Mutating a helical minibinder against a MarR family regulator

The target is a MarR family transcriptional regulator from Anoxynatronum, possibly a single domain of the full protein.

Target sequence: MNPSDEFLQFVTDNLKKIFFPEEWLELDMKVSKTELFALLYLSRKENTTMTELAETIGLPMSTATGLMDRLVRQQYVRRGRSEEDRRIVVLVLTEAGQGLVDNFKKVMSEYFAMIMDDLTVEEHQLLMRIALKVFRKLKQRKESEEEQVVQETGIKRIEIE

Its site is a largely helical surface, with hydrophobic side chains bordered by charged and polar ones. The binder is a 71-residue minibinder that meets it with two helices.

Starting binder: QLSRPERILEALLEFLEIAASAAEALQAAREEDEEDGDEEEEEERLRAIREAAVDRFIDSMLEHQSFWLDL

Folding the sequences together gives this model.
């Protein structure tokens, strides 16, 4: 395995622990990770419809509706009406929902402070340069594989010089 | 599906860019505040820089949701 693959596997295997460590998150989280992302989305986007939420999270509409019904029951979200078109139902964070988002932001701020204190600016920039090299290598490999598939499917090219 | 390594790296690159930018701003703020010597003003400025970085990171997480939800 080359160094680029080892770096990517290290990142993948440990990224969950770095950014969503259950031991580090002292959130009183009564919501799932998917529900947290829905709340984060609502905190950043006004006038969100169920269709927009389902598309953003990548869930079937029936599943997204059930998730939102649960958040409404827990009083983290309420349904309201768009000021621009009162026929349109929008999803709005309650005060309790915003409180949950604010607590998540506080925990993340503490993790950012910890990480930034341990790494220098030069170390941050080095990590970014290494990740860019890996990304370019993976992109080149993908492009070569796509070209090979086109040739194997027998698609004729019409090129006149 | 066949872009999982690419999605991982795109999310990582954006996180690293946000962290590097915040580290530069923190270093510049510390150097400026050392000349003034006001510890309370320095801490509030540093906190604001960190909070702005968290806001940018949340926007990045929402942009790359499929990656973060798969973790």
């Amino acid at each position: 395995m080359n160094p680029s693959d080892e770096f990517l596997q290290f990142v993948t295997d440990n990224l969950k622990k770095i950014f969503f460590p259950e031991e580090w998150l002292e959130l009183d989280m009564k919501v799932s990770k998917t529900e947290l992302f829905a709340l984060l989305y609502l905190s950043r986007k006004e006038n969100t419809t169920m269709t927009e939420l389902a598309e953003t999270i990548g869930l079937p509409m029936s599943t997204a509706t059930g998730l939102m019904d649960r958040l409404v029951r827990q009083q983290y979200v309420r349904r309201g009406r768009s000021e621009e078109d009162r026929r349109i139902v929008v999803l709005v964070l309650t005060e309790a929902g915003q409180g949950l988002v604010d607590n998540f932001k506080k925990v993340m701020s503490e993790y950012f402070a910890m990480i930034m204190d341990d790494l220098t600016v030069e170390e941050h920039q080095l990590l970014m340069r290494i990740a860019l090299k890996v990304f370019r290598k993976l992109k080149q490999r993908k492009e070569s594989e796509e070209e090979q598939v086109v040739q194997e499917t027998g698609i004729k090219r019409i090129e006149i010089e | 599906q066949l872009s999982r390594p690419e999605r991982i790296l795109e999310a990582l690159l954006e996180f690293l860019e946000i962290a590097a930018s915040a580290a530069e701003a923190l270093q510049a703020a510390r150097e400026e505040d050392e000349e003034d010597g006001d510890e309370e003003e320095e801490e509030e400025r540093l906190r604001a820089i960190r909070e702005a970085a968290v806001d940018r990171f949340i926007d990045s997480m929402l942009e790359h949701q499929s990656f973060w939800l798969d973790l």

All structures and binding outcomes here come from prediction, not measurement. Each candidate is built on the reference, the best design so far, and compared with it.

1. The modeled complex suggests that D59S leaves binding about unchanged. On binder helix 2, D59 forms a salt bridge with target R44, and serine replaces it with a hydrogen bond. A neutral polar partner appears sufficient here. The starting design remains the reference.

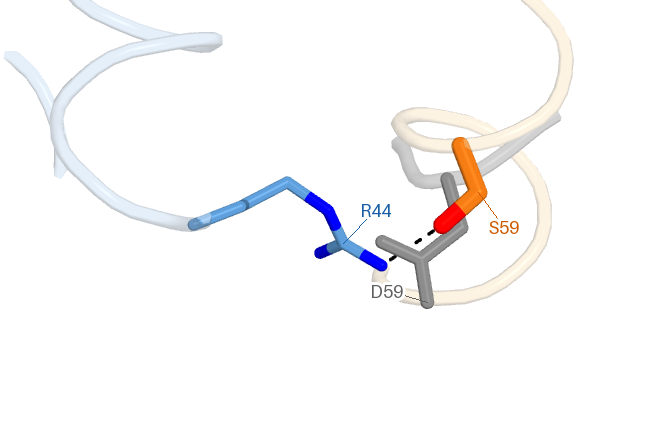
D59S beside target R44, with the old side chain in gray, the new one in orange and target residues in blue. Only one of the repeated predictions is pictured each time, with dashes for its possible hydrogen bonds; the text counts only contacts that most of the models share.

2. Put simply, L13I is predicted to make the binder stick much as before. On helix 1, leucine and isoleucine both rest against target A131, L132 and F135. This hydrophobic patch seems to accept either branching pattern. The mutation is not kept.

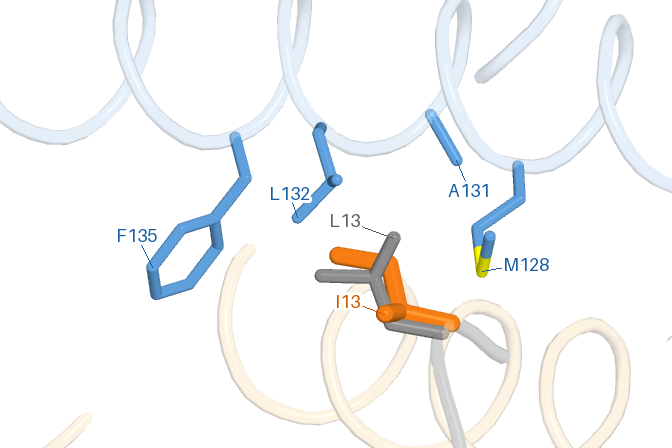
L13I with target M128, A131, L132 and F135.

3. Versus the reference, D59E is predicted to bind about equally well. The longer glutamate preserves the salt bridge to target R44 and also lies against that side chain. With serine tolerated too, the position looks permissive among small or acidic polar residues. D59 stays.

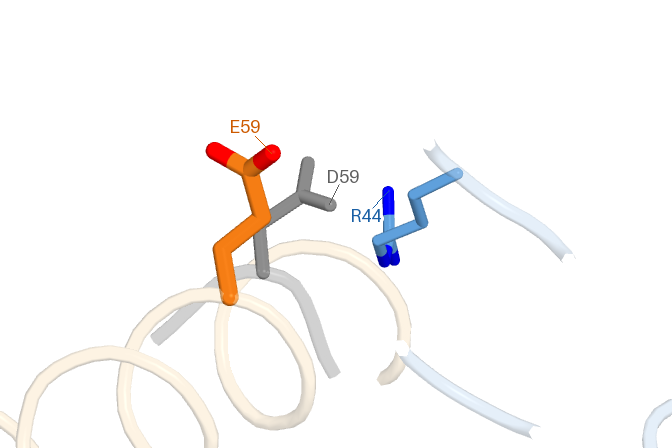
D59E with target R44.

4. The computed interface for E51Q/L62A is worse than that of the reference. Both mutations are on helix 2. Binder E51 has no persistent target contact, and glutamine only grazes target S109. Binder L62 nestles against target L40, Y41 and R44, whereas alanine holds none of these contacts. The salt bridge from binder D55 to target R44 also disappears. Lost packing at 62 is the likelier cause, though the mutations are not separated. Both are dropped.

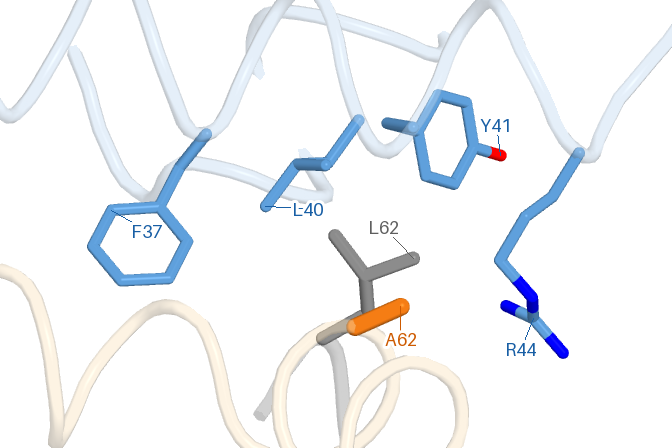
L62A with target F37, L40, Y41 and R44.

5. With E51A/F57I/L62F, predicted target engagement is comparable to the reference. Binder position 51 stays clear of the target. Isoleucine at 57, also on helix 2, keeps target M108 and F112 but loses the contact with target F19. Phenylalanine at 62 retains target L40 and Y41 and trades R44 for F37. Both sites remain hydrophobic, which may explain the tie. None is carried forward.

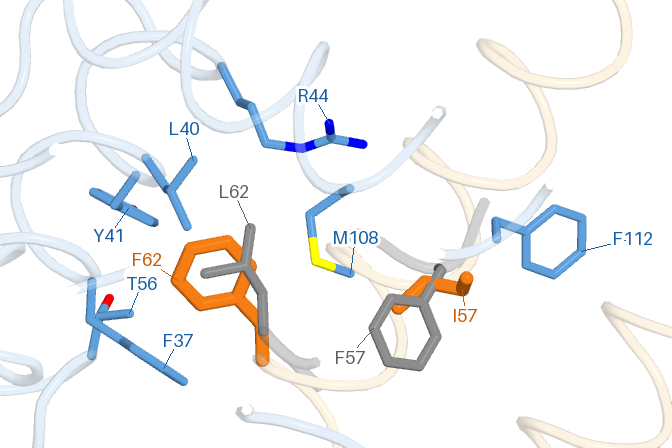
L62F and F57I with target F37, L40, Y41, R44, T56, M108 and F112.

6. Against the reference, E10Y/L12D/L62A loses on predicted affinity. On helix 1, tyrosine at 10 leans on target F135, which glutamate only brushes. Aspartate at 12 swaps leucine's contact with target V11 for one with target L15, placing a charge against a nonpolar side chain. Alanine at 62 still reaches target Y41 and R44 but not L40. Both the misplaced charge and the smaller side chain are plausible costs. The reference stands.

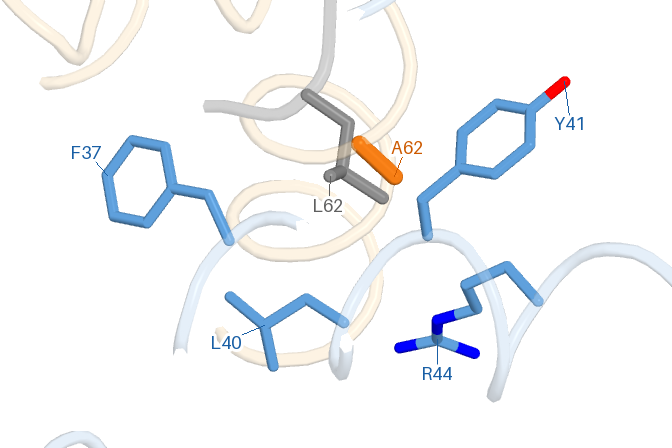
L62A with target F37, L40, Y41 and R44.

7. The modeled complex suggests that A22V makes little difference to binding. Either residue touches target M116 from helix 1. With valine, binder L26 loses its own contact with that methionine, and binder E24 loses its hydrogen bond to target Q125. The added bulk reaches no new partner, and A22 stays.

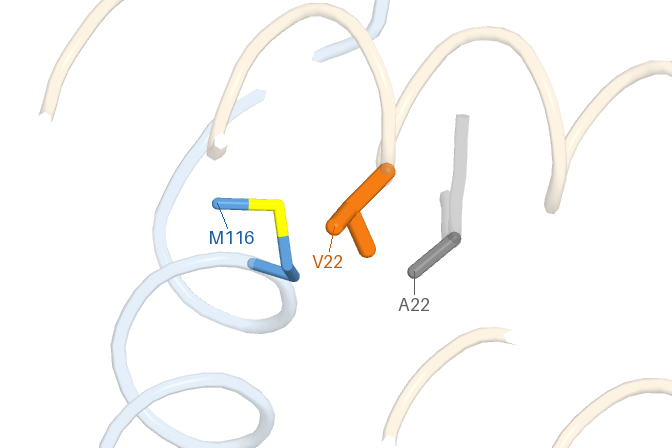
A22V with target M116.

8. Put simply, L62F alone is expected to leave the binder sticking about as tightly as before. The ring again contacts target F37, L40 and Y41 and gives up R44. Together with the two alanine candidates, this suggests that position 62 needs hydrophobic bulk but gains nothing from aromaticity. L62 stays.

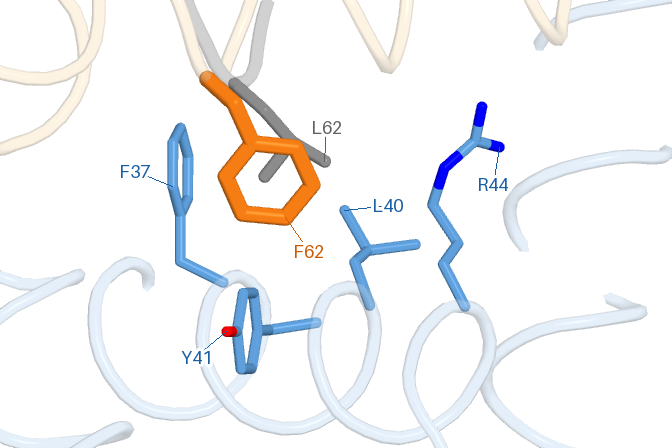
L62F with target F37, L40, Y41 and R44.

9. Versus the reference, A19L is predicted to bind better. On helix 1, alanine only skims target M116 and H124. Leucine extends far enough to press against target F112 and H124, probably filling space that the methyl group leaves empty. As the only mutation, it earns the credit, and this candidate becomes the reference.

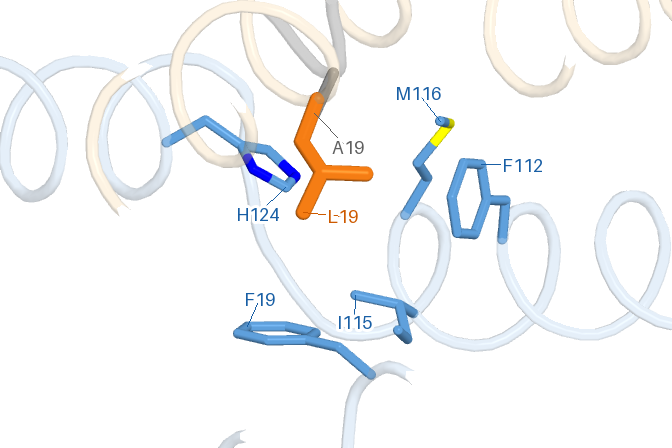
A19L with target F19, F112, I115, M116 and H124.

10. The modeled interface for L9A/R50L is better than that of the reference. On helix 1, L9 contacts target L8, V134, F135 and L138, while alanine retains only F135. On helix 2, R50 touches just target A113, whereas leucine covers F112, A113 and M116. Replacing a charge with a nonpolar side chain beside that hydrophobic patch is the more natural explanation, but neither mutation is tested alone. Both enter the new reference.

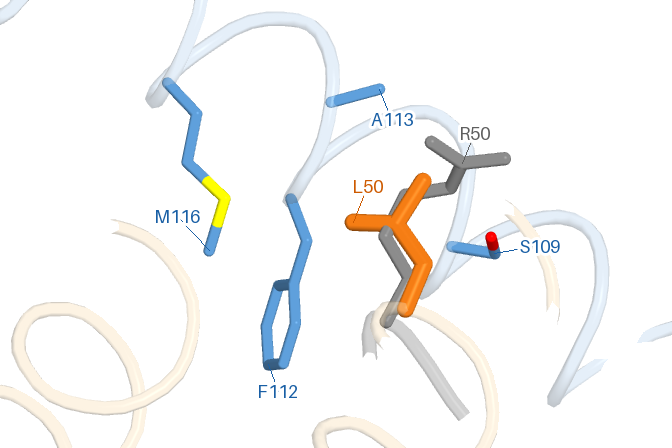
R50L with target S109, F112, A113 and M116.

11. The computed effect of M61F on target engagement is negligible. On helix 2, methionine lies against target F37 and F104, and phenylalanine against F37 and L40. Binder W68 meanwhile loses target F37. The ring seems to redistribute the packing without improving it, and M61 stays.

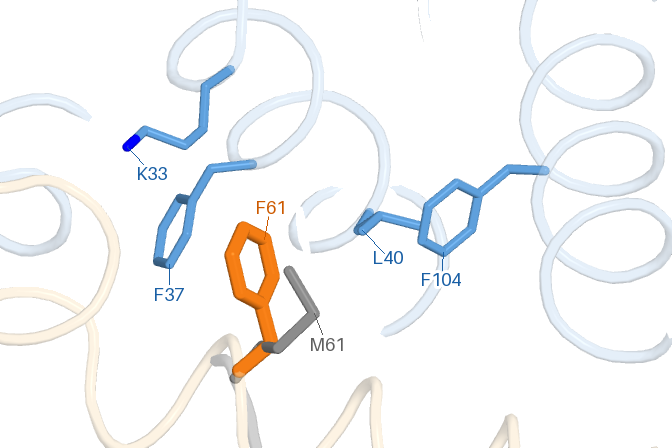
M61F with target K33, F37, L40 and F104.

12. Against the reference, E17Q/L71N roughly ties on predicted affinity. Glutamine at 17, on helix 1, gives up glutamate's contact with target M128. At the binder's C-terminus, L71 has no lasting contact in this reference, and asparagine just grazes target K33. Neither position appears to bear much load, and neither mutation is kept.

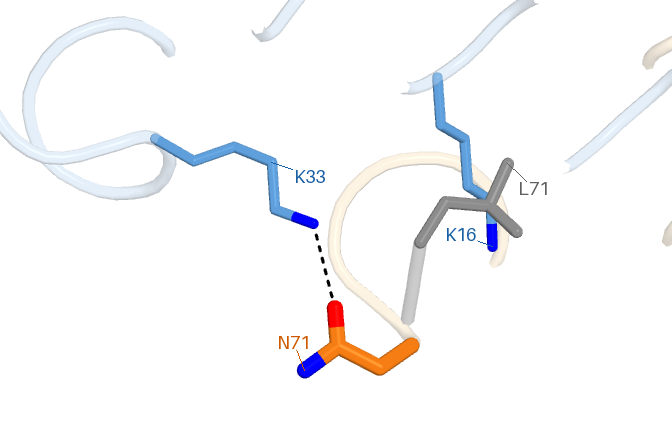
L71N with target K16 and K33, the old binder overlaid on the new pose.

13. The modeled complex suggests that I8T/F15L/L26I tightens binding. All three lie on helix 1. Binder I8 is off the target in this reference, and threonine lightly touches target L8 and T12. Binder F15 contacts target L15, F19 and F112, while leucine keeps only F19. Position 26 meets target M116 before and after. Elsewhere, binder L12 picks up target V11, and binder L71 settles on target L15 and K16. A smaller residue at 15 might let the binder seat differently, but the contacts do not single out a cause. All three pass into the new reference.

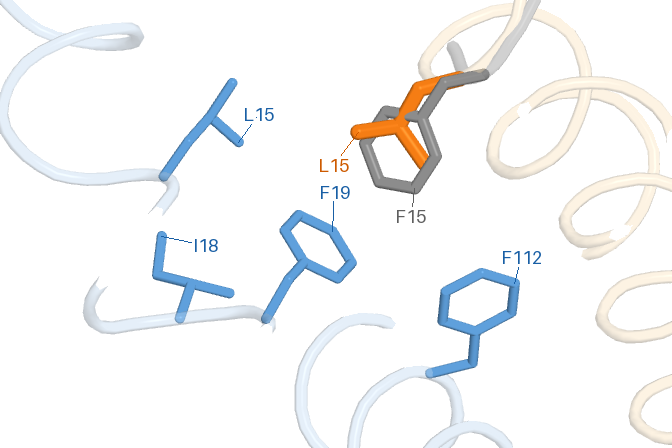
F15L with target L15, I18, F19 and F112.

14. Put simply, Q65S is predicted to leave the binder's grip about the same. Near the end of helix 2, serine preserves glutamine's contact with target F37 and its hydrogen bond to the backbone of target T56, losing only target I57. A short polar side chain apparently does the same job. Q65 stays.

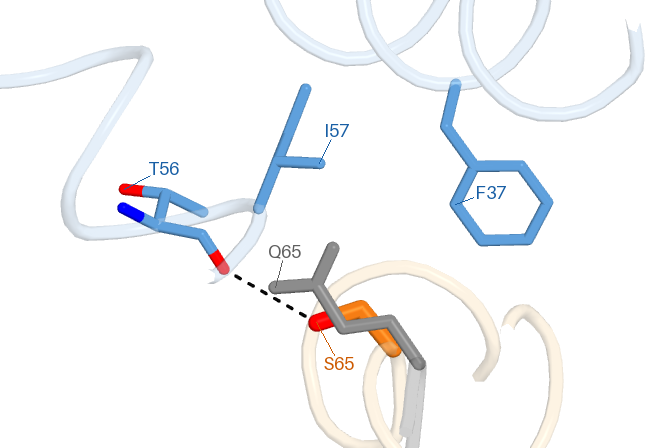
Q65S with target F37, T56 and I57.

15. Versus the reference, E10W/L62F is predicted to bind worse. Tryptophan at 10 rests on target F135, which glutamate scarcely reaches, and phenylalanine at 62 again exchanges target R44 for F37. Binder L71 loses target L15 and K16, although binder D70 gains salt bridges to target K16 and K33. Since L62F alone is neutral in candidate 8, suspicion falls on the tryptophan, with the caveat that the reference has since changed. Both mutations are dropped.

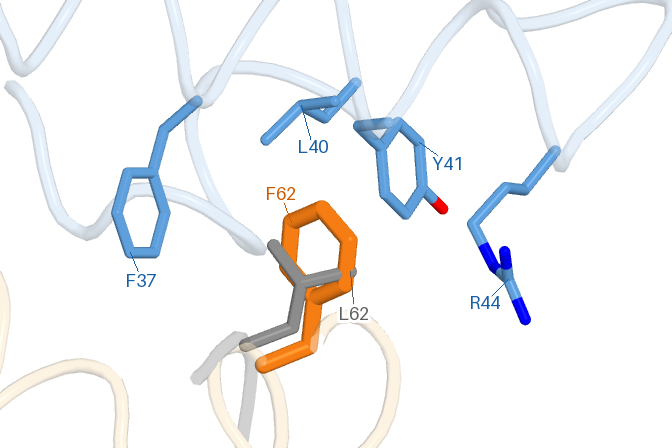
L62F with target F37, L40, Y41 and R44.

16. The predicted interface for F57H is about equal to that of the reference. Histidine keeps phenylalanine's contacts with target F19 and F112, loses M108, and adds a hydrogen bond to the backbone of target F19. That bond may offset the reduced hydrophobic packing. F57 stays.

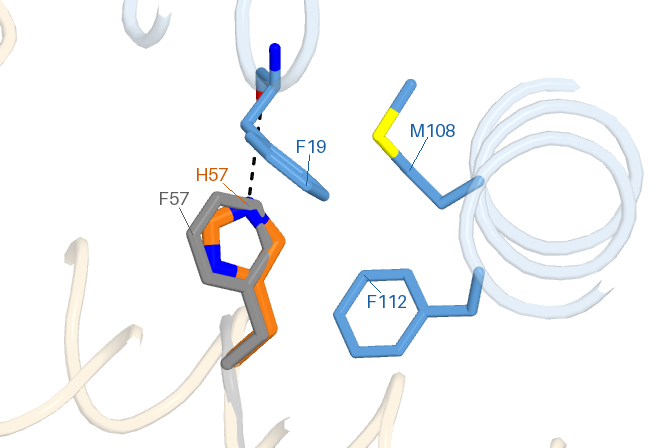
F57H with target F19, M108 and F112.

The best design overall is candidate 13, carrying I8T/L9A/F15L/A19L/L26I/R50L. It is predicted to bind far better than the start, and its interface is modeled with confidence.

Final binder: QLSRPERTAEALLELLEILASAAEAIQAAREEDEEDGDEEEEEERLRAILEAAVDRFIDSMLEHQSFWLDL

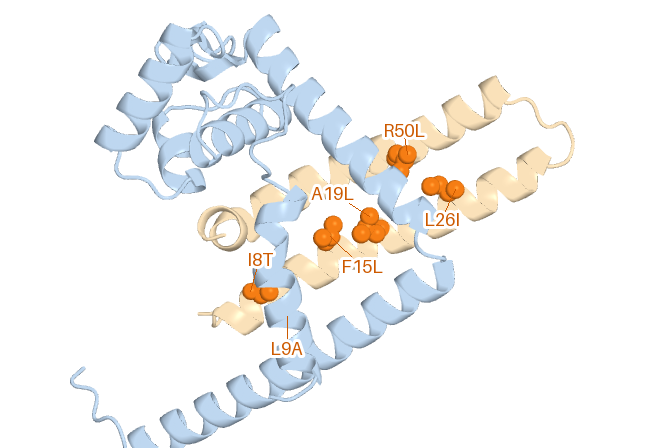
The final complex, with the target in pale blue, the binder in pale orange and side chains that differ from the start as orange spheres.

The predictions favor nonpolar coverage of the target patch around F112 and M116. Leucine at binder 19 has the clearest support, and leucine at 50 joins it as part of a paired change. Binder A53, V54 and F57 also converge on target F112, with 57 tolerating histidine or, alongside other mutations, isoleucine. Along helix 1, binder L13 and L16 cover the hydrophobic stretch from target L127 to F135, and isoleucine serves equally at 13. Bigger is not always favored, since the improved combinations include smaller residues at binder 9 and 15.

On helix 2, the models favor large hydrophobic side chains at binder 61 and 62, facing target F37, L40, Y41 and F104, with the unmutated I58 and W68 packing alongside. Binder D55 and D59 pair with target R44, though serine suffices at 59, as it does for the backbone hydrogen bond at 65. The predictions argue for avoiding alanine at binder 62, aspartate at 12 and large aromatics at 10, although each appears only in combination with other mutations.